Biochemist: The binder is an antibody Fv, and the target is an HMA domain-containing protein from Bacillales, possibly just one domain of it.

Target: MSQIEIQAKFEGEGAAQEALHKLQALRAVEVNGLFDSGLLTATVDESVAERALHLIQQIGGDVNTTVT

Starting design: VH: QITLKESGPTLVKPTQTLTLTCTVSGFSPTLHTDHWIRQPPGKALEWLGVIYESGSTDYNAAFMSRLTITKDNSKNQVVLTMNNMDPVDTATYYCARRDLLNREPYYWGQGTLVTVSS VL: DIQMTQSPSSLSASVGDRVTITCKASQDILDDLAWYQQKPGKAPKLLIYDATKRRTGVPDRFSGSGYGTDFTFTISSLQPEDIATYFCQQLFEYPRTFGQGTKLEIK

This is the structural model for those sequences.
Amino acid sequence: MSQIEIQAKFEGEGAAQEALHKLQALRAVEVNGLFDSGLLTATVDESVAERALHLIQQIGGDVNTTVT
Amino acid sequence: QITLKESGPTLVKPTQTLTLTCTVSGFSPTLHTDHWIRQPPGKALEWLGVIYESGSTDYNAAFMSRLTITKDNSKNQVVLTMNNMDPVDTATYYCARRDLLNREPYYWGQGTLVTVSS
Amino acid sequence: DIQMTQSPSSLSASVGDRVTITCKASQDILDDLAWYQQKPGKAPKLLIYDATKRRTGVPDRFSGSGYGTDFTFTISSLQPEDIATYFCQQLFEYPRTFGQGTKLEIK
Repeated sequence: MSQIEIQAKFEGEGAAQEALHKLQALRAVEVNGLFDSGLLTATVDESVAERALHLIQQIGGDVNTTVT
Repeated sequence: QITLKESGPTLVKPTQTLTLTCTVSGFSPTLHTDHWIRQPPGKALEWLGVIYESGSTDYNAAFMSRLTITKDNSKNQVVLTMNNMDPVDTATYYCARRDLLNREPYYWGQGTLVTVSS
Repeated sequence: DIQMTQSPSSLSASVGDRVTITCKASQDILDDLAWYQQKPGKAPKLLIYDATKRRTGVPDRFSGSGYGTDFTFTISSLQPEDIATYFCQQLFEYPRTFGQGTKLEIK
């Protein structure tokens, strides 16, 4: 199963932290958070990507993605 | 605008293998999944499986023993292969594409009716 | 697998009537529910996504509500062109599953 790297930018650190916590709750993903500028990076399996992107966009994240 | 079209045989005999091709044309999203879904006459839709951009797949357990989905990115085609067809497999078969950055579910093909009979 | 139980299975109503169709999911699916219209011989047409959001170009008379397990689809004032089968789909997990449909007829 290929993994997708999601990069998302939020309006601030608080929203990025909310997104991180919700992505970690999925438990089927590995999440690498970078909060200083409202930036979140997460690595997810392709099978979880749709759920992960839904969560991020609902919180207001601006998304960029690549397949690894 | 994106368009999906299913092509292949419309009549298949029991035990034969069905091969359907979904050709995708027009503007295509950069991150997507492709799905095969069928509808037996007068019945609910049944999801068959998904193929990811990488070529990895997930299948409905009810069909996984005889189902294969492949893709050819150079031709923008997604292929369904279903072995050992039976009259109960008579259905309209749809391909559909999900843009993962868009919350709207699917772009659907028009569907193709496949009849399985002697 | 998540079961989608749709009711009623058929419905007869007059032009101008308010029509309500329900779907119940066998487990919590958040807002990951879509409503479709399907006319004979045609592919499903998306009306509502994320339980409540109307697709661009869909008339205002179509609406959806609900969250979790109980979802409602409403046509506020039935029009003659609304004769179709309507069904829900959960997009929470694979396998994707669908309601069995509600056949809507005009009296």

How does the antibody sit?

Structural biologist: Every structure and binding outcome here comes from prediction, not measurement. Numbering runs sequentially along each chain, with antibody residues marked heavy or light.

The antibody lies along a target helix. Heavy Tyr52 rests against target Glu46 and Ser47, and heavy Ser54 hydrogen-bonds to that glutamate. Heavy Arg98 and light Arg96 form salt bridges with target Glu50, beside heavy Leu100. Light Asp32 and Phe92 meet target Arg51, while heavy Arg103 and light Asp31 and Asp32 bond to target His54. Heavy Leu101 reaches target Leu53 and Gln57, and heavy Leu31 touches target Ile4 on a strand.

Biochemist: What is the expected binding outcome of heavy Ser56Leu with light Tyr94Arg?

Structural biologist: Probably much weaker binding. Heavy Ser56 only grazes target Met1 and Glu46, as light Tyr94 does target Glu50. The mutant cannot be placed reliably, and those faint contacts don't explain the loss.

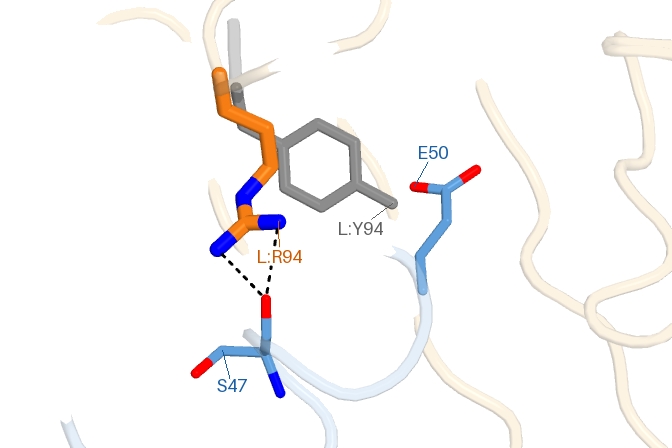
Light Tyr94Arg near target Ser47 and Glu50, with the old side chain gray, the new one orange and target residues blue. These views use one predicted model apiece and draw its polar contacts as dashes; the text counts only contacts that most of the models share.

Biochemist: How do heavy Ser54Tyr and Leu101Thr affect affinity?

Structural biologist: Predicted affinity falls sharply, and the mutant's position is uncertain. Tyrosine may be too bulky where serine bonds to target Glu46, and threonine offers less nonpolar surface to target Leu53.

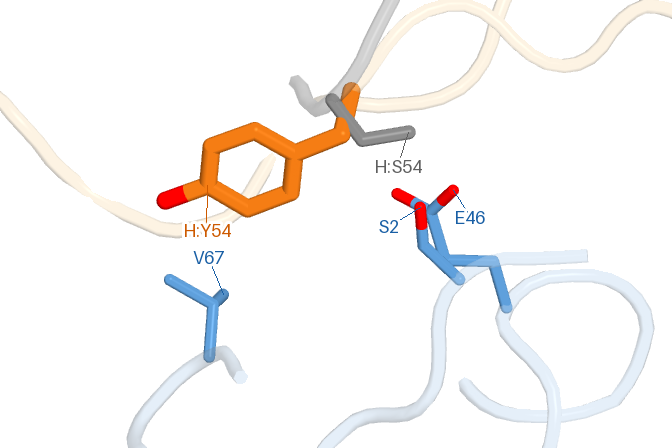
Heavy Ser54Tyr with target Ser2, Glu46 and Val67.

Biochemist: I'm considering ordering heavy Pro29Ser with Arg98Tyr. Does it bind better or worse than the working design?

Structural biologist: Worse, by prediction. Heavy Pro29 has no stable target contact, whereas heavy Arg98 lies against target Glu50 and pairs with its charge. A rigid ring may fit poorly there, but no dependable structure shows it.

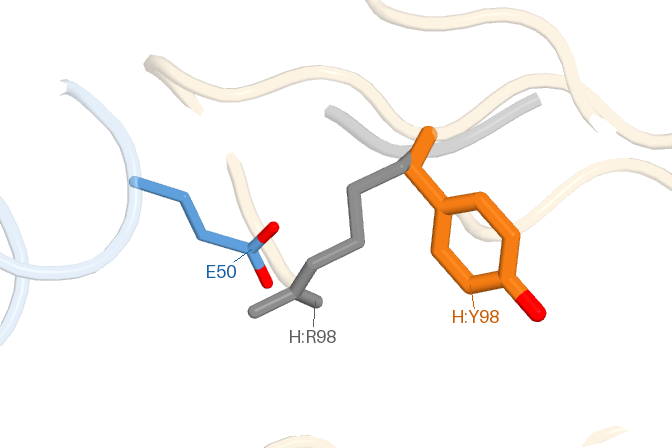
Heavy Arg98Tyr with target Glu50.

Biochemist: So if I introduce light Leu30Glu and Lys53Asn, does binding go down?

Structural biologist: No, it is predicted to rise, and both edits enter the working design. Light position 30 skims target Arg51 before and after, and light 53 makes no lasting contact. Light Asp32 even loses its salt bridge to target Arg51, so contacts don't explain the gain. More negative charge near that arginine might help.

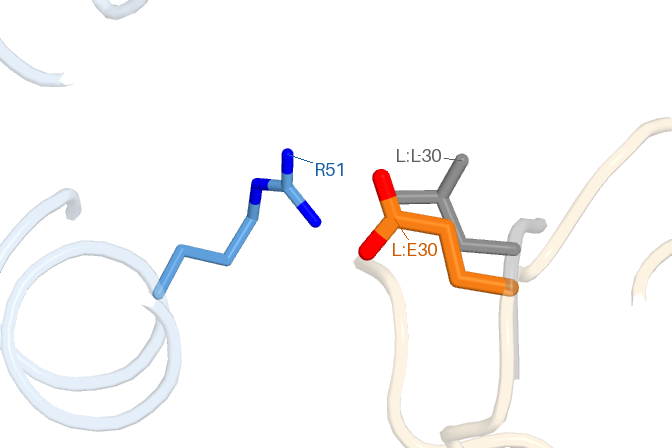
Light Leu30Glu with target Arg51.

Biochemist: What should I expect from heavy Leu31Asn with Ser54His?

Structural biologist: Greatly diminished binding is expected. Heavy position 31 trades target Ile4 for a hydrogen bond with target Thr66. Histidine leans on target Ser2 and Glu46 without serine's hydrogen bonds, and heavy Leu101 loses target Leu53. The new contacts apparently cannot replace the old.

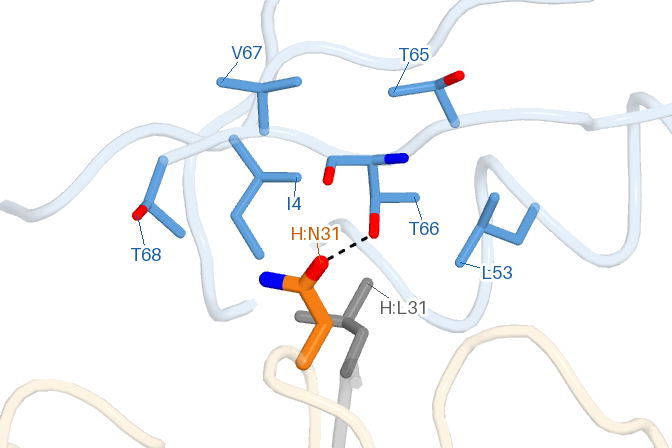
Heavy Leu31Asn with target residues including Ile4, Leu53 and Thr66.

Biochemist: Evaluate the effect of heavy Tyr52Lys and Arg103Pro on affinity.

Structural biologist: Computed affinity decreases. Tyrosine covers target Met1, Glu46 and Ser47 in the working design, while lysine keeps only the glutamate. Proline gives up arginine's hold on target His54, and light Asp31 loses its bond there too. New hydrogen bonds elsewhere, including light Asp50 to target His54, seem not to compensate.

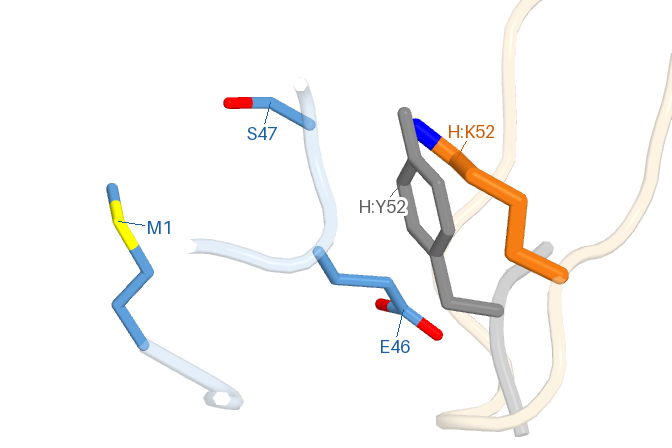
Heavy Tyr52Lys with target Met1, Glu46 and Ser47.

Biochemist: Would heavy Tyr52Arg with Ser54Asn be a better or worse mutant to order?

Structural biologist: Far worse in predicted binding. Both edits replace residues that hold target Glu46, and no trustworthy arrangement emerges. That spot may depend on the shapes of a ring and a small hydroxyl.

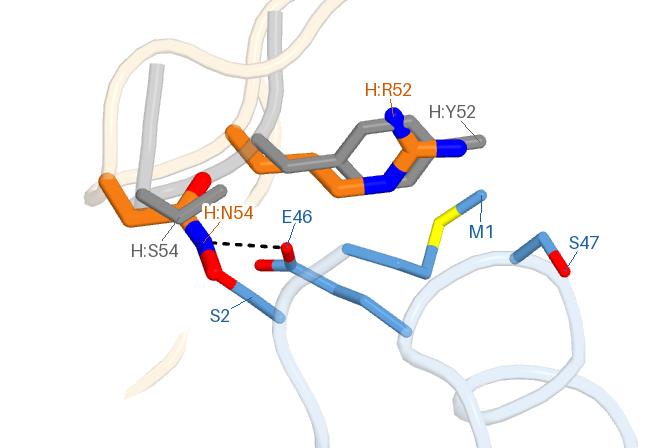
Heavy Tyr52Arg and Ser54Asn with target Met1, Ser2, Glu46 and Ser47.

Biochemist: If I introduce heavy Ser54Asp and Arg103Tyr, does binding drop?

Structural biologist: Yes, modelled binding drops steeply. The new contacts are uncertain, but aspartate could repel target Glu46, to which serine bonds. Tyrosine also replaces the arginine that holds target His54.

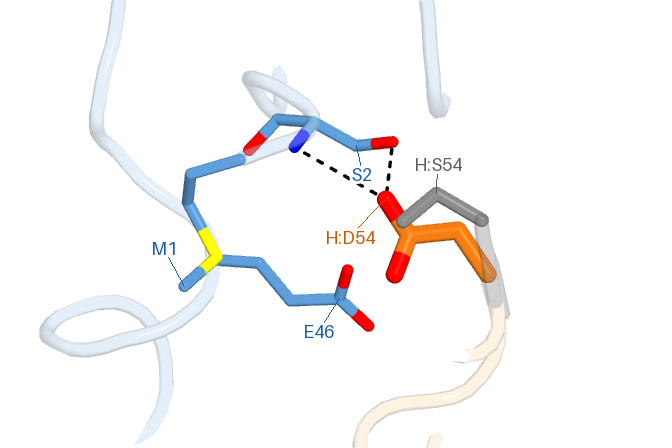
Heavy Ser54Asp with target Met1, Ser2 and Glu46.

Biochemist: What is the likely outcome of heavy Tyr52Glu with light Leu91His?

Structural biologist: Much weaker binding is predicted, with no reliable placement. Glutamate swaps a broad ring for a negative charge beside target Glu46, plausibly a poor match. Light Leu91 only brushes target Glu50, though its replacement could also matter.

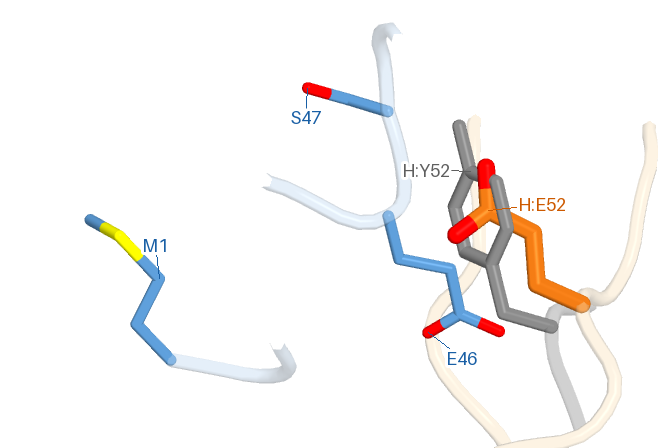
Heavy Tyr52Glu with target Met1, Glu46 and Ser47.

Biochemist: What do heavy Tyr52Arg and light Phe92Asp do to affinity?

Structural biologist: Predicted affinity decreases. Arginine keeps target Glu46 and Ser47 but loses target Met1. Light Asp92 bonds to target Arg51 through its own backbone, without phenylalanine's packing. Losing either aromatic surface could be the cost.

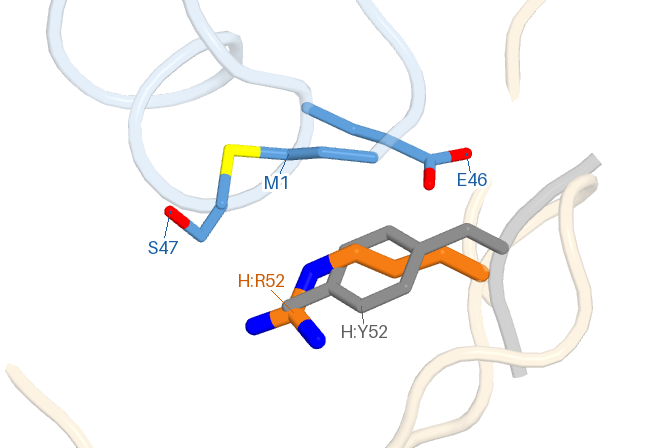
Heavy Tyr52Arg with target Met1, Glu46 and Ser47.

Biochemist: Suppose I order heavy Ser54Thr with light Phe92Tyr. Better or worse?

Structural biologist: Worse; computed binding drops. Tyrosine stays against target Arg51 and adds a hydrogen bond. Threonine bonds to target Ser2 and Glu46, but the bond from serine's backbone to that glutamate is gone. Perhaps even an extra methyl disturbs the geometry, though neither edit is isolated.

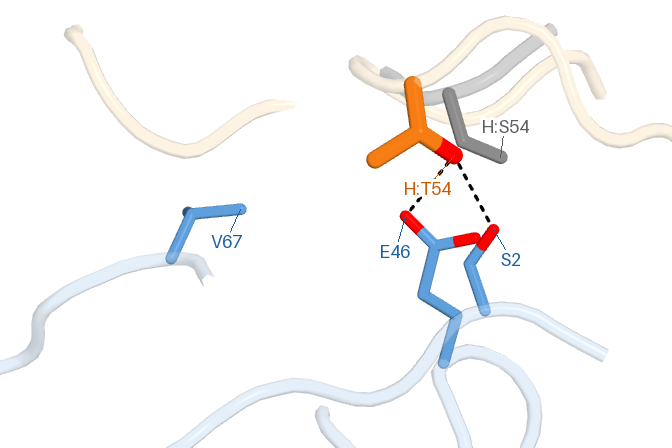
Heavy Ser54Thr with target Ser2, Glu46 and Val67.

Biochemist: Does binding go down with heavy Asp58Glu and Arg98Met?

Structural biologist: No, it is predicted to hold steady, and the working design stays as it is. Either acid at heavy 58 only grazes target Ser47. Methionine loses the salt bridge to target Glu50 but still lies against it, and heavy Arg103 gains contact with target Gln57. Packing may matter more than charge at heavy 98.

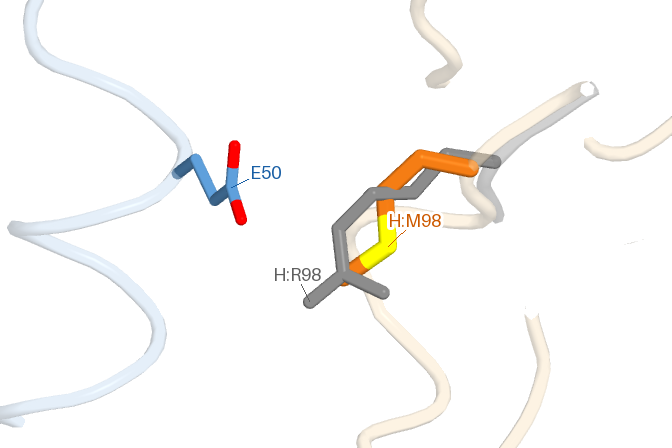
Heavy Arg98Met with target Glu50.

Biochemist: What outcome is expected for heavy His32Tyr with Pro105Glu?

Structural biologist: Improved binding is expected, and both edits join the working design. Neither position has a stable target contact before or after. However, heavy Arg103 gains a salt bridge to target Glu50, while light Asp32 loses its bond to target His54. The benefit may be indirect, through how the loops settle.

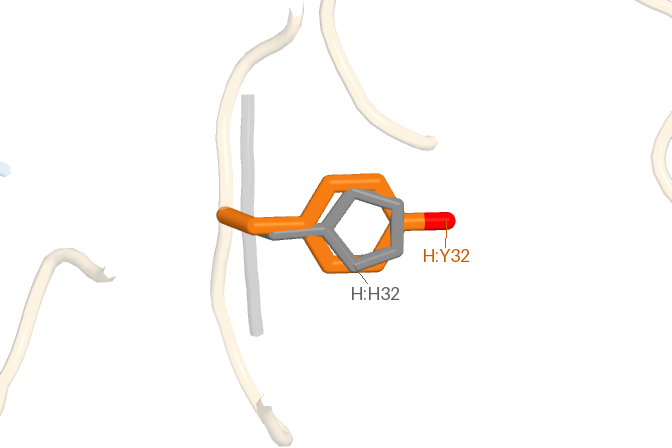
Heavy His32Tyr, with no target residue close enough to draw.

Biochemist: Evaluate heavy Ser54Ile with Leu100Trp for affinity.

Structural biologist: Modelled affinity decreases greatly. Tryptophan keeps leucine's contacts with target Glu50 and Leu53 and adds target Ile4 and Ala49. Isoleucine touches target Glu46 without serine's hydrogen bonds, although heavy Ser56 now bonds there. Those lost bonds may outweigh the added surface, or tryptophan may crowd the site.

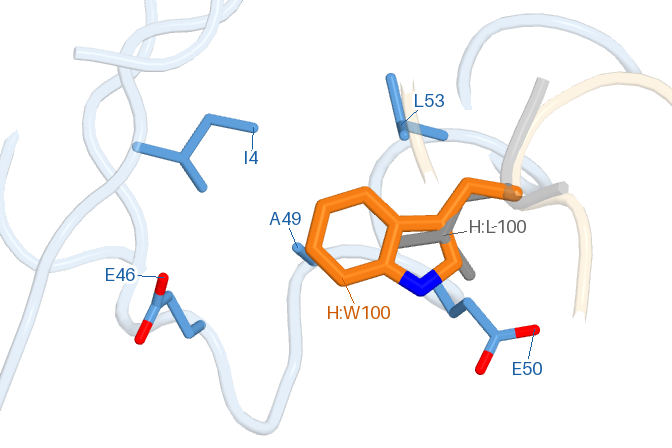
Heavy Leu100Trp with target Ile4, Glu46, Ala49, Glu50 and Leu53.

Biochemist: Before I order heavy Tyr52Asn with light Arg96Asn, does it bind better or worse?

Structural biologist: Far worse, the prediction says. Heavy Asn52 keeps target Glu46 but loses target Ser47, and light Asn96 gives up the salt bridge to target Glu50. That glutamate also loses its packing with heavy Arg98 and its bridge to heavy Arg103, suggesting that these contacts support one another.

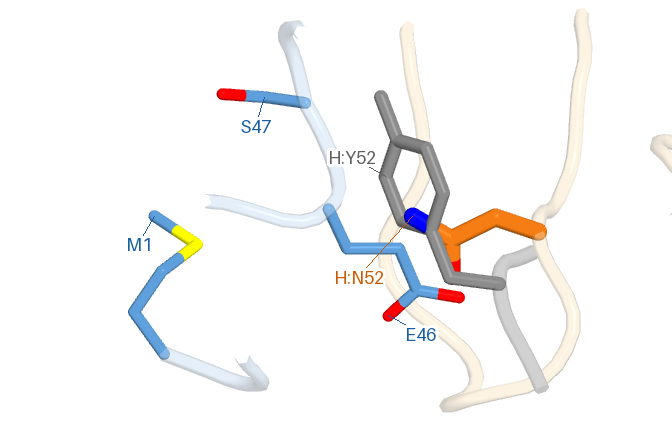
Heavy Tyr52Asn with target Met1, Glu46 and Ser47.

Biochemist: So with heavy Leu31Phe and Arg103Gln, does binding fall?

Structural biologist: Yes, predicted binding falls a long way. Phenylalanine settles against target Ile4, Leu53 and Thr65, where leucine's contact is now faint, and light Glu30 and Asp32 gain salt bridges to target Arg51. Glutamine still touches target His54 and bonds to the backbone of target Glu50. It lacks arginine's bridge to that glutamate and bond to the histidine, which may outweigh the gains.

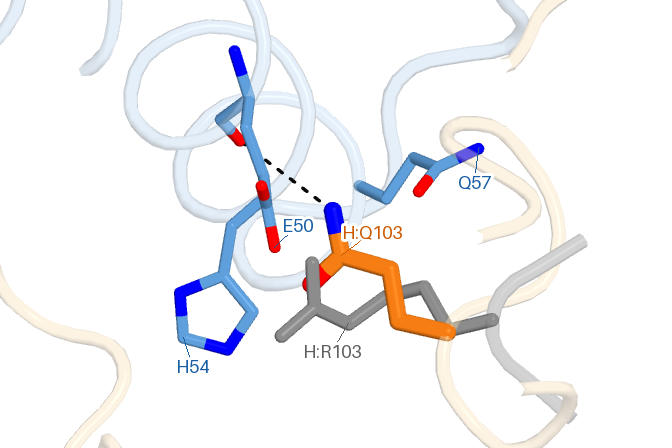
Heavy Arg103Gln with target Glu50, His54 and Gln57.

Biochemist: What do you expect from heavy Arg98Gly with light Asp31Gly?

Structural biologist: Greatly diminished binding is predicted. Heavy 98 lets go of target Glu50, and light 31 loses its hydrogen bonds to target His54 and Gln58, though light Asp32 regains its bond to the histidine. Glycine leaves no side chain to pack and may also loosen the loops.

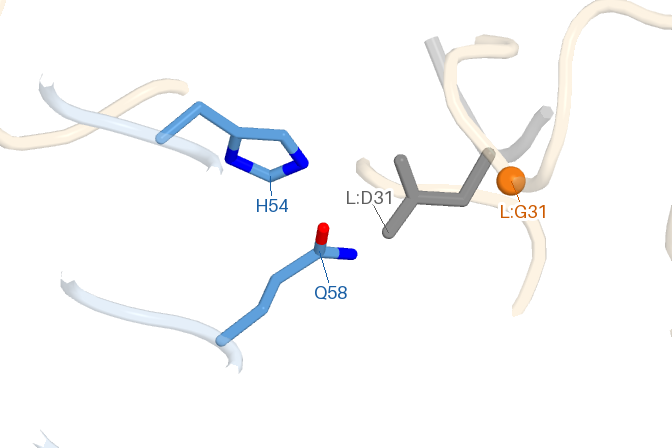
Light Asp31Gly with target His54 and Gln58.

Biochemist: How do light Asp32Ser and Phe92Trp affect affinity?

Structural biologist: There is no discernible predicted effect, so neither is kept. Serine gives up only a glancing contact with target His54, against which light Asp31 now rests. Tryptophan lies against target Arg51 as phenylalanine does, so either ring seems to serve.

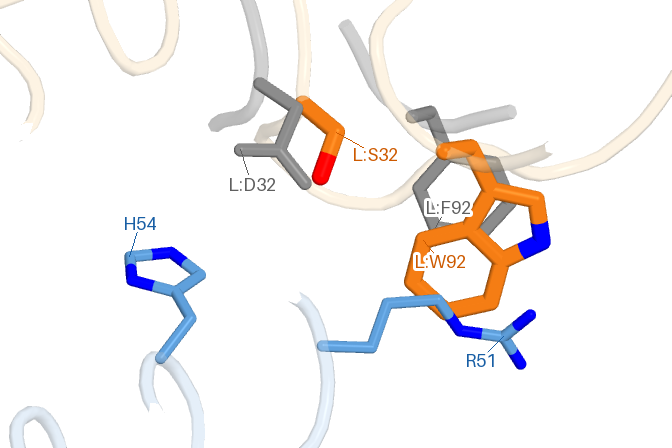
Light Phe92Trp and Asp32Ser with target Arg51 and His54.

Biochemist: Which design comes out best overall?

Structural biologist: The one carrying light Leu30Glu and Lys53Asn with heavy His32Tyr and Pro105Glu. Its predicted binding is far better than the starting design's, with moderate confidence in the interface.

Its sequence: VH: QITLKESGPTLVKPTQTLTLTCTVSGFSPTLYTDHWIRQPPGKALEWLGVIYESGSTDYNAAFMSRLTITKDNSKNQVVLTMNNMDPVDTATYYCARRDLLNREEYYWGQGTLVTVSS VL: DIQMTQSPSSLSASVGDRVTITCKASQDIEDDLAWYQQKPGKAPKLLIYDATNRRTGVPDRFSGSGYGTDFTFTISSLQPEDIATYFCQQLFEYPRTFGQGTKLEIK

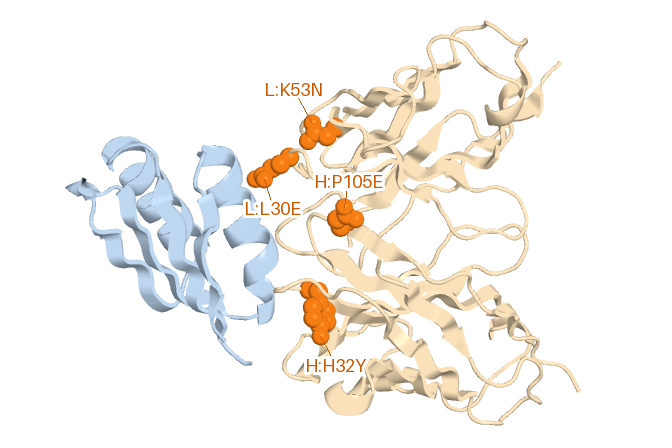
The whole final complex, with the target pale blue, the binder pale orange and side chains that differ from the start as orange spheres.

Biochemist: What does this target want from a binder?

Structural biologist: The edits come in pairs, so preferences at single positions are inferences. At target Glu46, the predictions favor the ring of heavy Tyr52 and the small, hydrogen-bonding heavy Ser54; every mutant replacing either fares worse. At target Glu50, they favor positive charge from light Arg96 and heavy Arg103, plus a long, flexible side chain at heavy 98.

Further along the helix, the favored design has heavy Leu100 and Leu101 against target Leu53, light Asp31 bonding to target His54 and Gln58, and an aromatic ring at light 92 against target Arg51.

The predicted gains come from positions with little or no direct contact, so the surroundings look most open to change. The predictions argue against acids facing target Glu46, added bulk at heavy 54, glycine in place of contacting side chains, and trading the central polar bonds for more contact surface.